# Single-residue swaps in a minibinder against a DinB superfamily protein

The target is a DinB superfamily protein from Desulfovibrionaceae, or possibly one domain of it. Its binding site is a largely nonpolar helical surface, bordered by loops and polar side chains.

Target sequence: MQASFISAQELVRAVLGVVGECFDGAQDRGAFLVPGQGGLLALLDGLSASQASTPVAGESIATHALHLAFSLDAFTDWIEGTRDKEYDWESSWTVSTVNEREWLAVRRRMADQAGRLREVIERRAPVDPEAAWSAAGVLAHTAYHLGAVQVKADVLSNGH

The binder has 87 residues and four helices, and its starting sequence is: SKVFDPEEFKKMEKLYEKLFKLRMKLNELKDNSKDEEIIETAKEFIKTAEELSELLGNDVLYKIAKVVVGAFIIFDPELLKKFLKSN

Structure prediction before any mutation:
Amino acid sequence: MQASFISAQELVRAVLGVVGECFDGAQDRGAFLVPGQGGLLALLDGLSASQASTPVAGESIATHALHLAFSLDAFTDWIEGTRDKEYDWESSWTVSTVNEREWLAVRRRMADQAGRLREVIERRAPVDPEAAWSAAGVLAHTAYHLGAVQVKADVLSNGH
Amino acid sequence: SKVFDPEEFKKMEKLYEKLFKLRMKLNELKDNSKDEEIIETAKEFIKTAEELSELLGNDVLYKIAKVVVGAFIIFDPELLKKFLKSN
Repeated sequence: MQASFISAQELVRAVLGVVGECFDGAQDRGAFLVPGQGGLLALLDGLSASQASTPVAGESIATHALHLAFSLDAFTDWIEGTRDKEYDWESSWTVSTVNEREWLAVRRRMADQAGRLREVIERRAPVDPEAAWSAAGVLAHTAYHLGAVQVKADVLSNGH
Repeated sequence: SKVFDPEEFKKMEKLYEKLFKLRMKLNELKDNSKDEEIIETAKEFIKTAEELSELLGNDVLYKIAKVVVGAFIIFDPELLKKFLKSN
């Protein structure tokens, strides 16, 4: 008798929902965003390369976005089962400025990564404990950087 | 959208720096760490996010922090029980 538990599939759907909120925002009730609030992709699209390259409380938003994009490749590999690659996490923090072409490329890369990430989570997390752990990890990592970017974007947006 | 005066901006920077350090500490805490240290760090992370959210004038970061901690704990039922018991 297991009346207090949910299935692995139900848990994975919840994780996918919150990962989706991180990238795409909340249309209705979100885990942390208000209804209609855009996610990371919309937030980044609203910034120029110059704004993204302006340091706020340490790192620029461009640094966060490039670090996050690096992490999404790493998490996607781990969830798929490719766990023998070396990742230089320290170097992922080193770029502070982008031009407009680079900024567009990062945003497009991240949109593509968000789609691939959700696909591998949906397929792998219900059947592989390491993939499930990695899905929780990428959710936490992505949510944190969304929060950091939101703080910095709010500072940059000023009161227009 | 909140406009910060210089003193509020300095406070925001200090709280953000603390939040970042606590986030990195949560990453570093592994099977070798005591449950009490993980729980204490998670509580401080959430409290720091709450202070930032109060300064920002909304609770989005506070809710994000709870999701971050939840993701760390949800796959460890014994840690979850201890966390819920201790507030």

The structures and binding outcomes reported here all come from computation, and none is measured. Each mutant is made from the baseline, the best design so far, and compared with it.

## R23M

Binder R23, in helix 1, lies against target Y144. The predicted change in binding for R23M is a large decrease. The mutant cannot be placed reliably on the target, so its contacts are unknown. Methionine is also long and flexible, which suggests that what matters is arginine's flat, charged tip, a good partner for an aromatic ring.

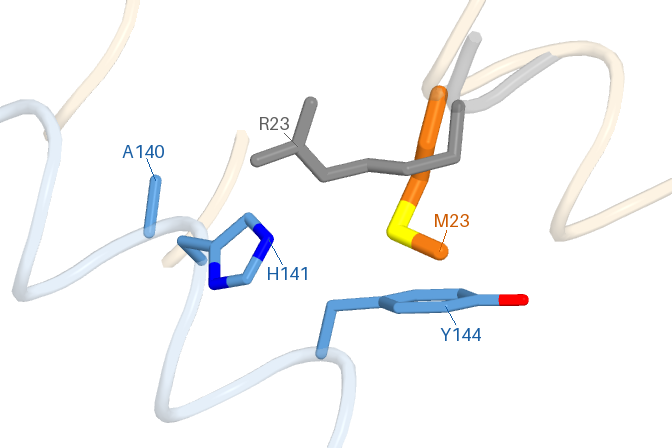
R23M with target A140, H141 and Y144, showing the old side chain in gray, the new one in orange and target residues in blue. Each close-up shows one of several predicted models, with close polar atoms joined by dashes; a bond that most other predictions lack is treated as absent in the text.

## L26R

Binder L26, further along helix 1, has no consistent contact with the target. Swapping it for arginine sharply lowers predicted affinity, and no dependable bound arrangement emerges. Direct contacts do not explain this, although a charge here may disturb the binder's own packing.

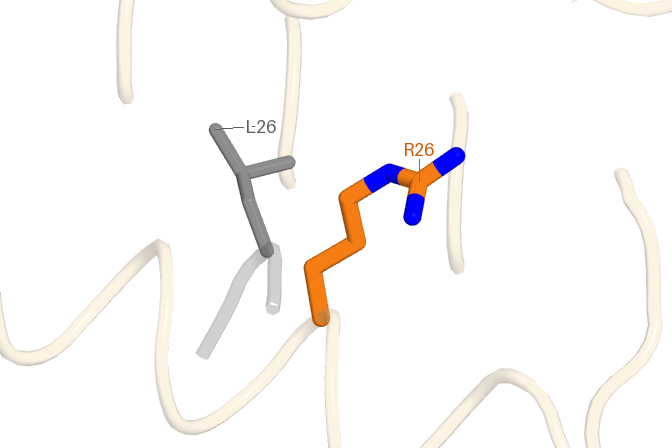
L26R, with no target residue near enough to draw.

## F75A

Binder F75, in the loop after helix 3, rests on target L11, A132, W133 and A136. The F75A form is predicted to grip the target far less tightly, and its position is uncertain. Alanine's methyl group probably cannot cover the nonpolar patch occupied by the phenyl ring.

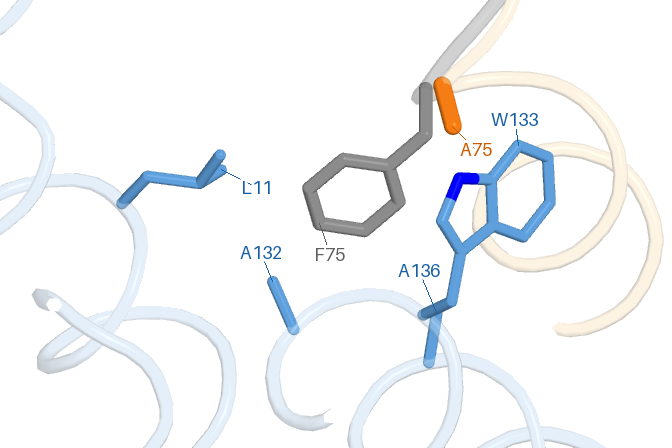
F75A with target L11, A132, W133 and A136.

## I73M

Binder I73 sits in helix 3 and makes no lasting contact with the target. In terms of modelled binding, the I73M mutant is greatly improved, and it becomes the baseline. M73 makes no lasting contact either, and binder S1 loses its hydrogen bond to target D154, so the contacts leave the gain unexplained. One possibility is that unbranched methionine suits the helix better than isoleucine.

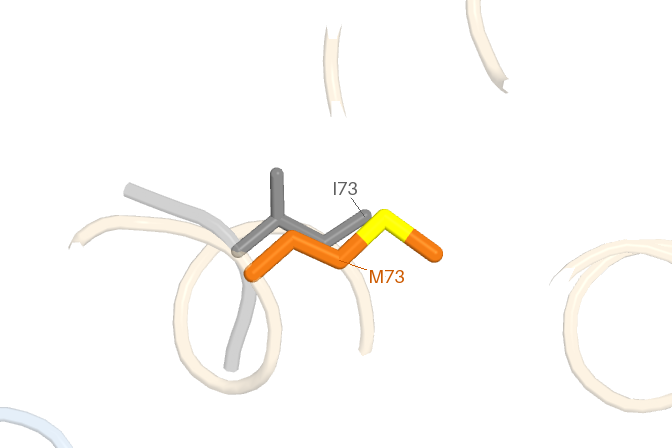
I73M, with no target residue within drawing range.

## F75A

With M73 in place, binder F75 lies on target A132, W133 and A136. The computed effect of swapping it for alanine is a large decrease in binding, again without a reliable placement. The same result in both backgrounds supports the idea that the ring anchors this end of the interface.

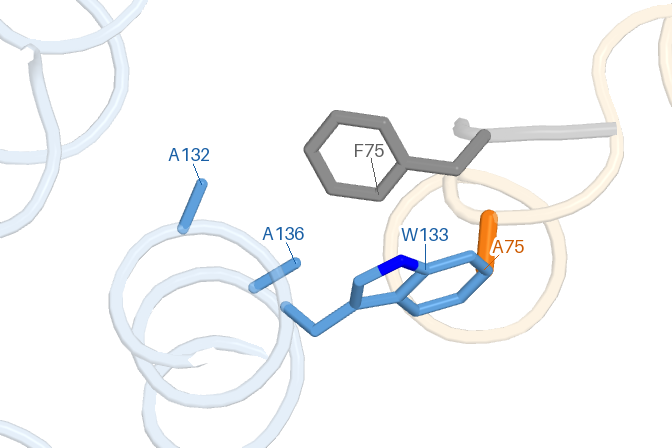
F75A with target A132, W133 and A136.

## K81E

K81E reverses a charge in binder helix 4, where the lysine has no regular target partner. The swap leaves predicted affinity about the same and is not kept. E81 also finds no partner, which may be why its charge matters little.

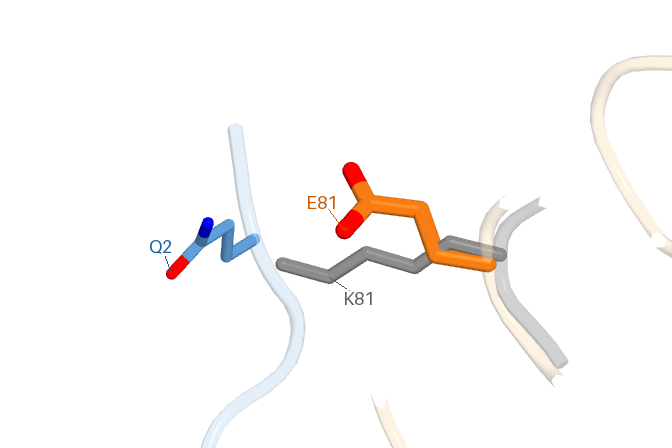
K81E with target Q2.

## I64M

Binder I64, in helix 3, nestles against target F32, A143 and L146. The I64M form is expected to hold the target much less tightly. M64 keeps target A143 but exchanges F32 and L146 for Y144 and G147. Binder L61 gains contact with target V151, while binder F4 leaves target V155. Branched isoleucine appears to fit between the target's loop and helix in a way that the similarly nonpolar methionine does not.

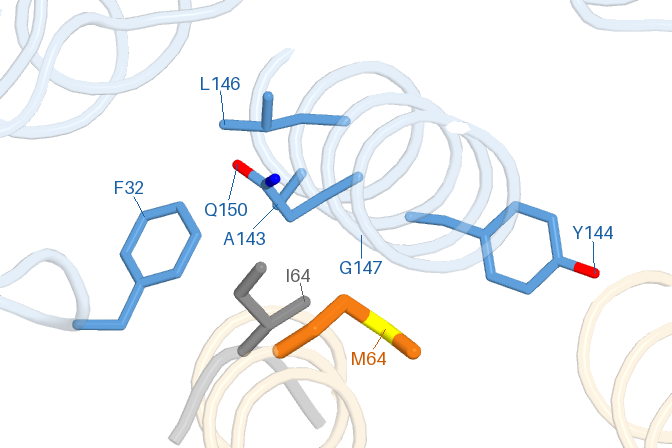
I64M with target F32, A143, Y144, L146, G147 and Q150.

## V60L

Binder V60, early in helix 3, only grazes target F32, L33, Q37 and Q150. In predicted binding, the V60L mutant is essentially unchanged, and the baseline stands. The longer leucine settles against target F32 and Q150, while binder F4 loses target V155. Extra nonpolar contact seems to bring little net benefit at this partly polar edge.

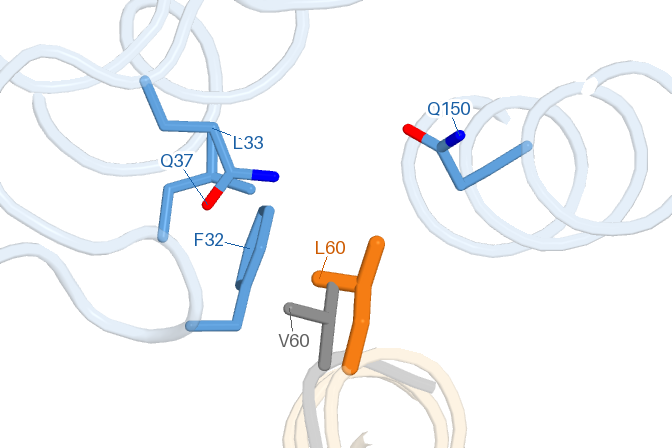
V60L with target F32, L33, Q37 and Q150.

## L61S

Binder L61, in helix 3, covers target G147. The modelled change in binding for L61S is a steep decrease, with no well-defined complex. Glycine has no side chain and leaves a hollow on a helix that a bulky nonpolar partner can fill. Serine is probably too small and too polar for that role.

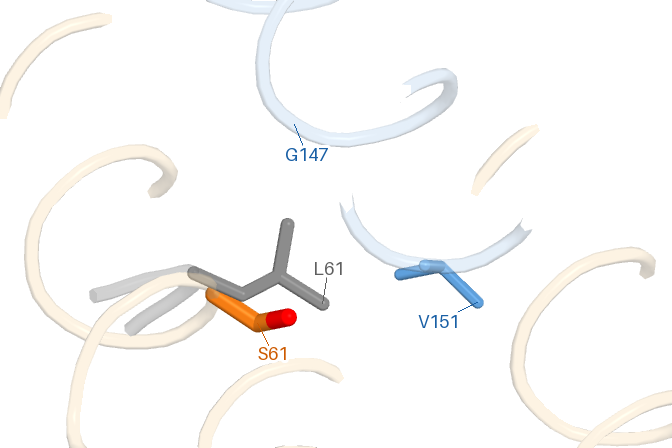
L61S with target G147 and V151.

## K81N

K81N puts a neutral amide in place of binder K81, which has no sustained contact with the target. This keeps computed affinity roughly level, and the swap is not retained. N81 does not engage the target either, and binder F4 loses a contact with target H160 at no evident cost. As with K81E, the positive charge appears dispensable.

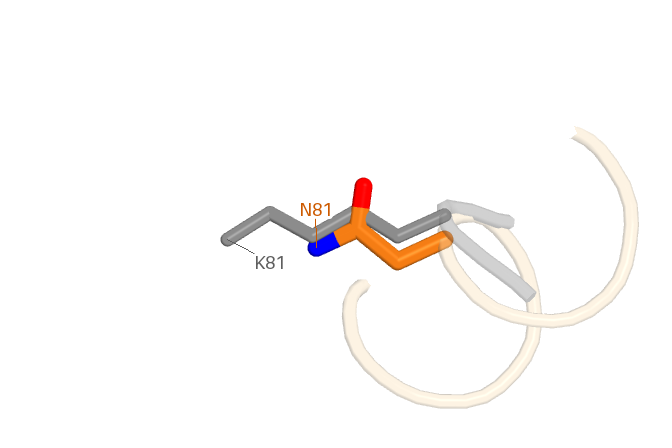
K81N, with no target residue close enough to show.

## V60R

V60R introduces a long, positively charged side chain where binder V60 lightly brushes target F32, L33, Q37 and Q150. This form is predicted to grip the target more tightly, and the baseline becomes I73M+V60R.

R60 lies along target Q150 and forms a salt bridge with target D154. Binder N58 gains a hydrogen bond to the same aspartate, and binder L61 and I64 gain contacts with target V151 and G147, respectively. Binder F4 and F9 release target H160. Since leucine also reaches Q150 without benefit, the charge pairing is the likelier source of the gain, perhaps helped by the neighboring adjustments.

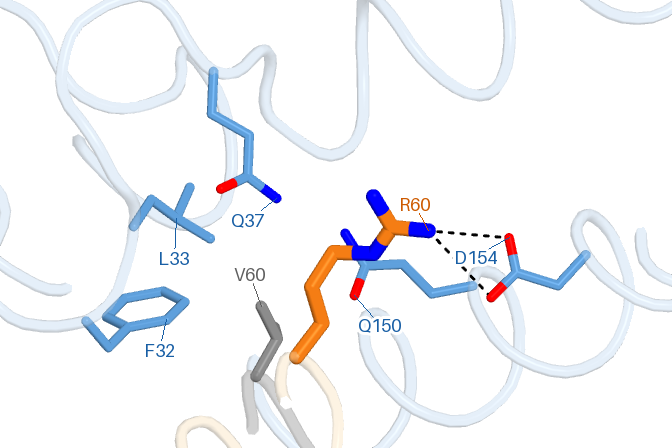
V60R with target F32, L33, Q37, Q150 and D154.

## R23M

In the new baseline, binder R23 still leans on target Y144. As for predicted binding, the R23M mutant is severely impaired, and once more it has no trustworthy placement. The swaps carried so far apparently cannot make up for what this arginine supplies.

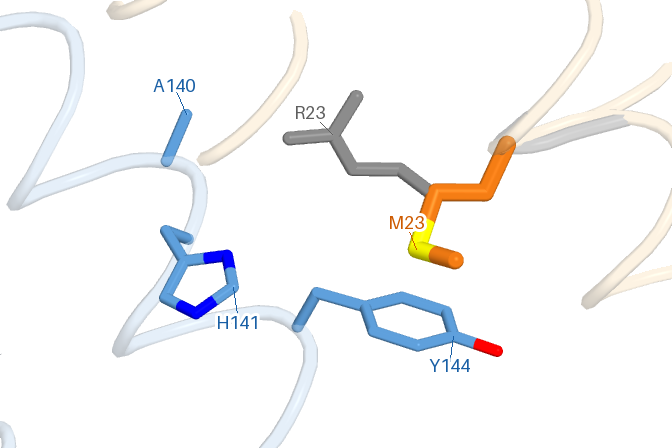
R23M with target A140, H141 and Y144.

## V67W

Binder V67, in helix 3, touches target F32, L139 and A143. The computed result of V67W is a large drop in binding. Tryptophan keeps target F32 and L139 and reaches V18 and A31, but loses A143. Binder V68 gains target A140, whereas binder N58, R60 and L61 lose their respective contacts with target D154, Q150 and V151. The bulky ring plausibly shifts helix 3, adding local contacts at the expense of the fit further along.

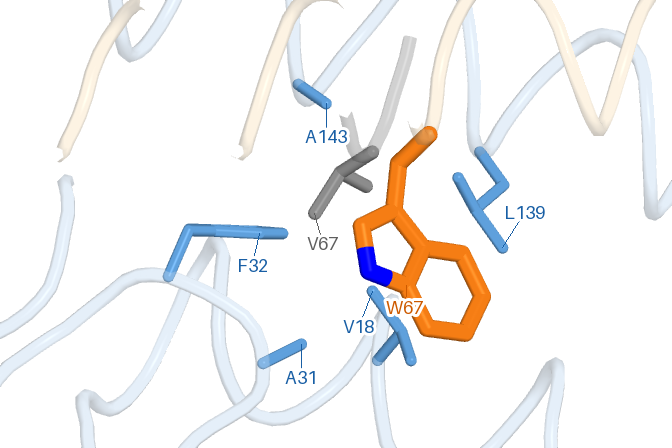
V67W with target V18, A31, F32, L139 and A143.

## F83Y

Binder F83, in helix 4, has no persistent target contact, and F83Y adds a hydroxyl to its ring. The swap leaves modelled affinity about where it is and is not adopted. Y83 likewise stays off the interface, which probably explains the tolerance. Binder N58 loses its hydrogen bond to target D154 and binder R60 its packing with target Q150, suggesting that neither interaction is essential.

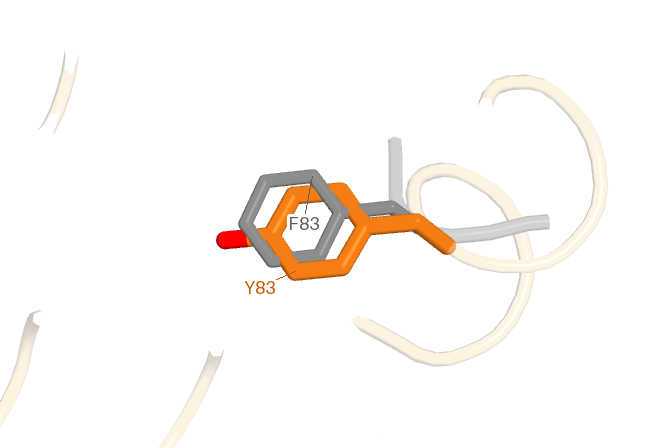
F83Y, with no target residue near enough to appear.

## L61I

Binder L61 now spans target G147 and V151. The L61I form is predicted to hold the target about as tightly, so leucine stays. Isoleucine keeps the same partners, although binder F4 loses target V155. Set beside L61S, this implies that the position needs nonpolar bulk but is lenient about branching.

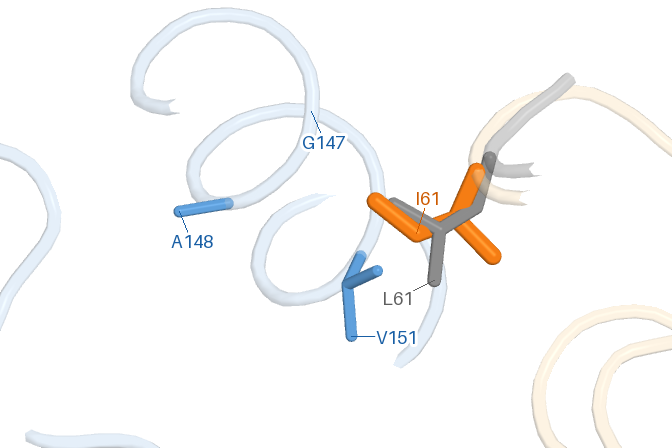
L61I with target G147, A148 and V151.

## K2F

Binder K2, in the N-terminal loop, makes a backbone hydrogen bond to target N158. In expected binding, the K2F mutant is much the same, and it is not carried forward. In place of that bond, F2 lies against target D154, V155 and N158. The exchange may be an even one, or a probably mobile terminus may contribute little either way.

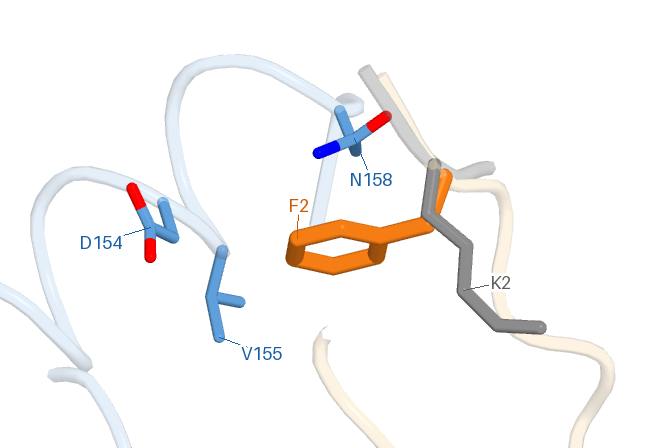
K2F with target D154, V155 and N158.

## Y16E

Binder Y16, in helix 1, fits against target A57, A148 and K152 and hydrogen-bonds to target H64. Swapping it for glutamate lowers predicted affinity. E16 keeps target A57 and forms a salt bridge with K152, but loses A148 and H64. Binder V67 also loses target L139. The new charge pair seems unable to replace a ring that both fills space and positions a hydrogen bond.

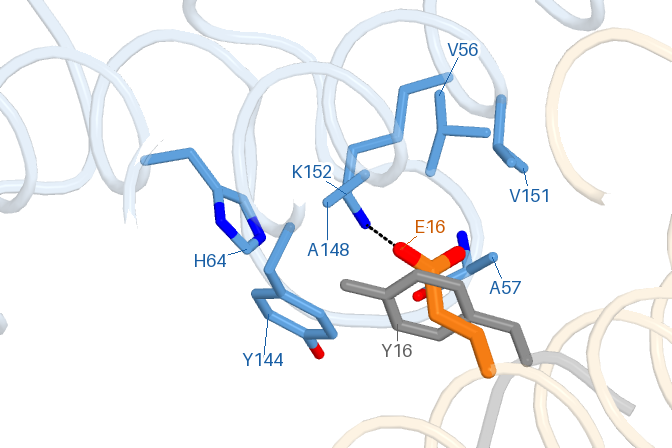
Y16E with target V56, A57, H64, Y144, A148, V151 and K152.

## The resulting design and the target's preferences

The best design is I73M+V60R, which is predicted to bind far better than the starting design. Its sequence is: SKVFDPEEFKKMEKLYEKLFKLRMKLNELKDNSKDEEIIETAKEFIKTAEELSELLGNDRLYKIAKVVVGAFMIFDPELLKKFLKSN

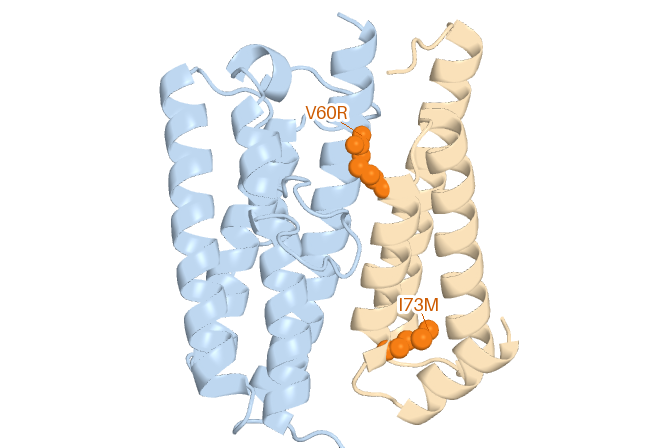
The whole final complex, with the target in pale blue, the binder in pale orange and side chains that differ from the start as orange spheres.

The predictions favor a binder that lays closely fitted nonpolar side chains along the target helix bearing A143, G147 and V151. On binder helix 3, that means leucine or isoleucine at 61, isoleucine at 64 and a compact valine at 67, with I64 and V67 also meeting target F32. Around this core, they favor binder F75 on the patch around target W133, binder R23 against target Y144, and binder Y16 reaching target H64.

At the polar edge, the models prefer arginine at binder position 60, paired with target D154. Away from direct contact, they prefer methionine at 73 and leucine at 26, for reasons that remain uncertain. Binder positions 2, 81 and 83 tolerate the swaps tested.

The changes to avoid, by these predictions, are removing the binder's rings at 16 or 75, placing a small polar residue at 61, crowding 67 with tryptophan, putting arginine at 26, and treating methionine as a stand-in for R23 or I64.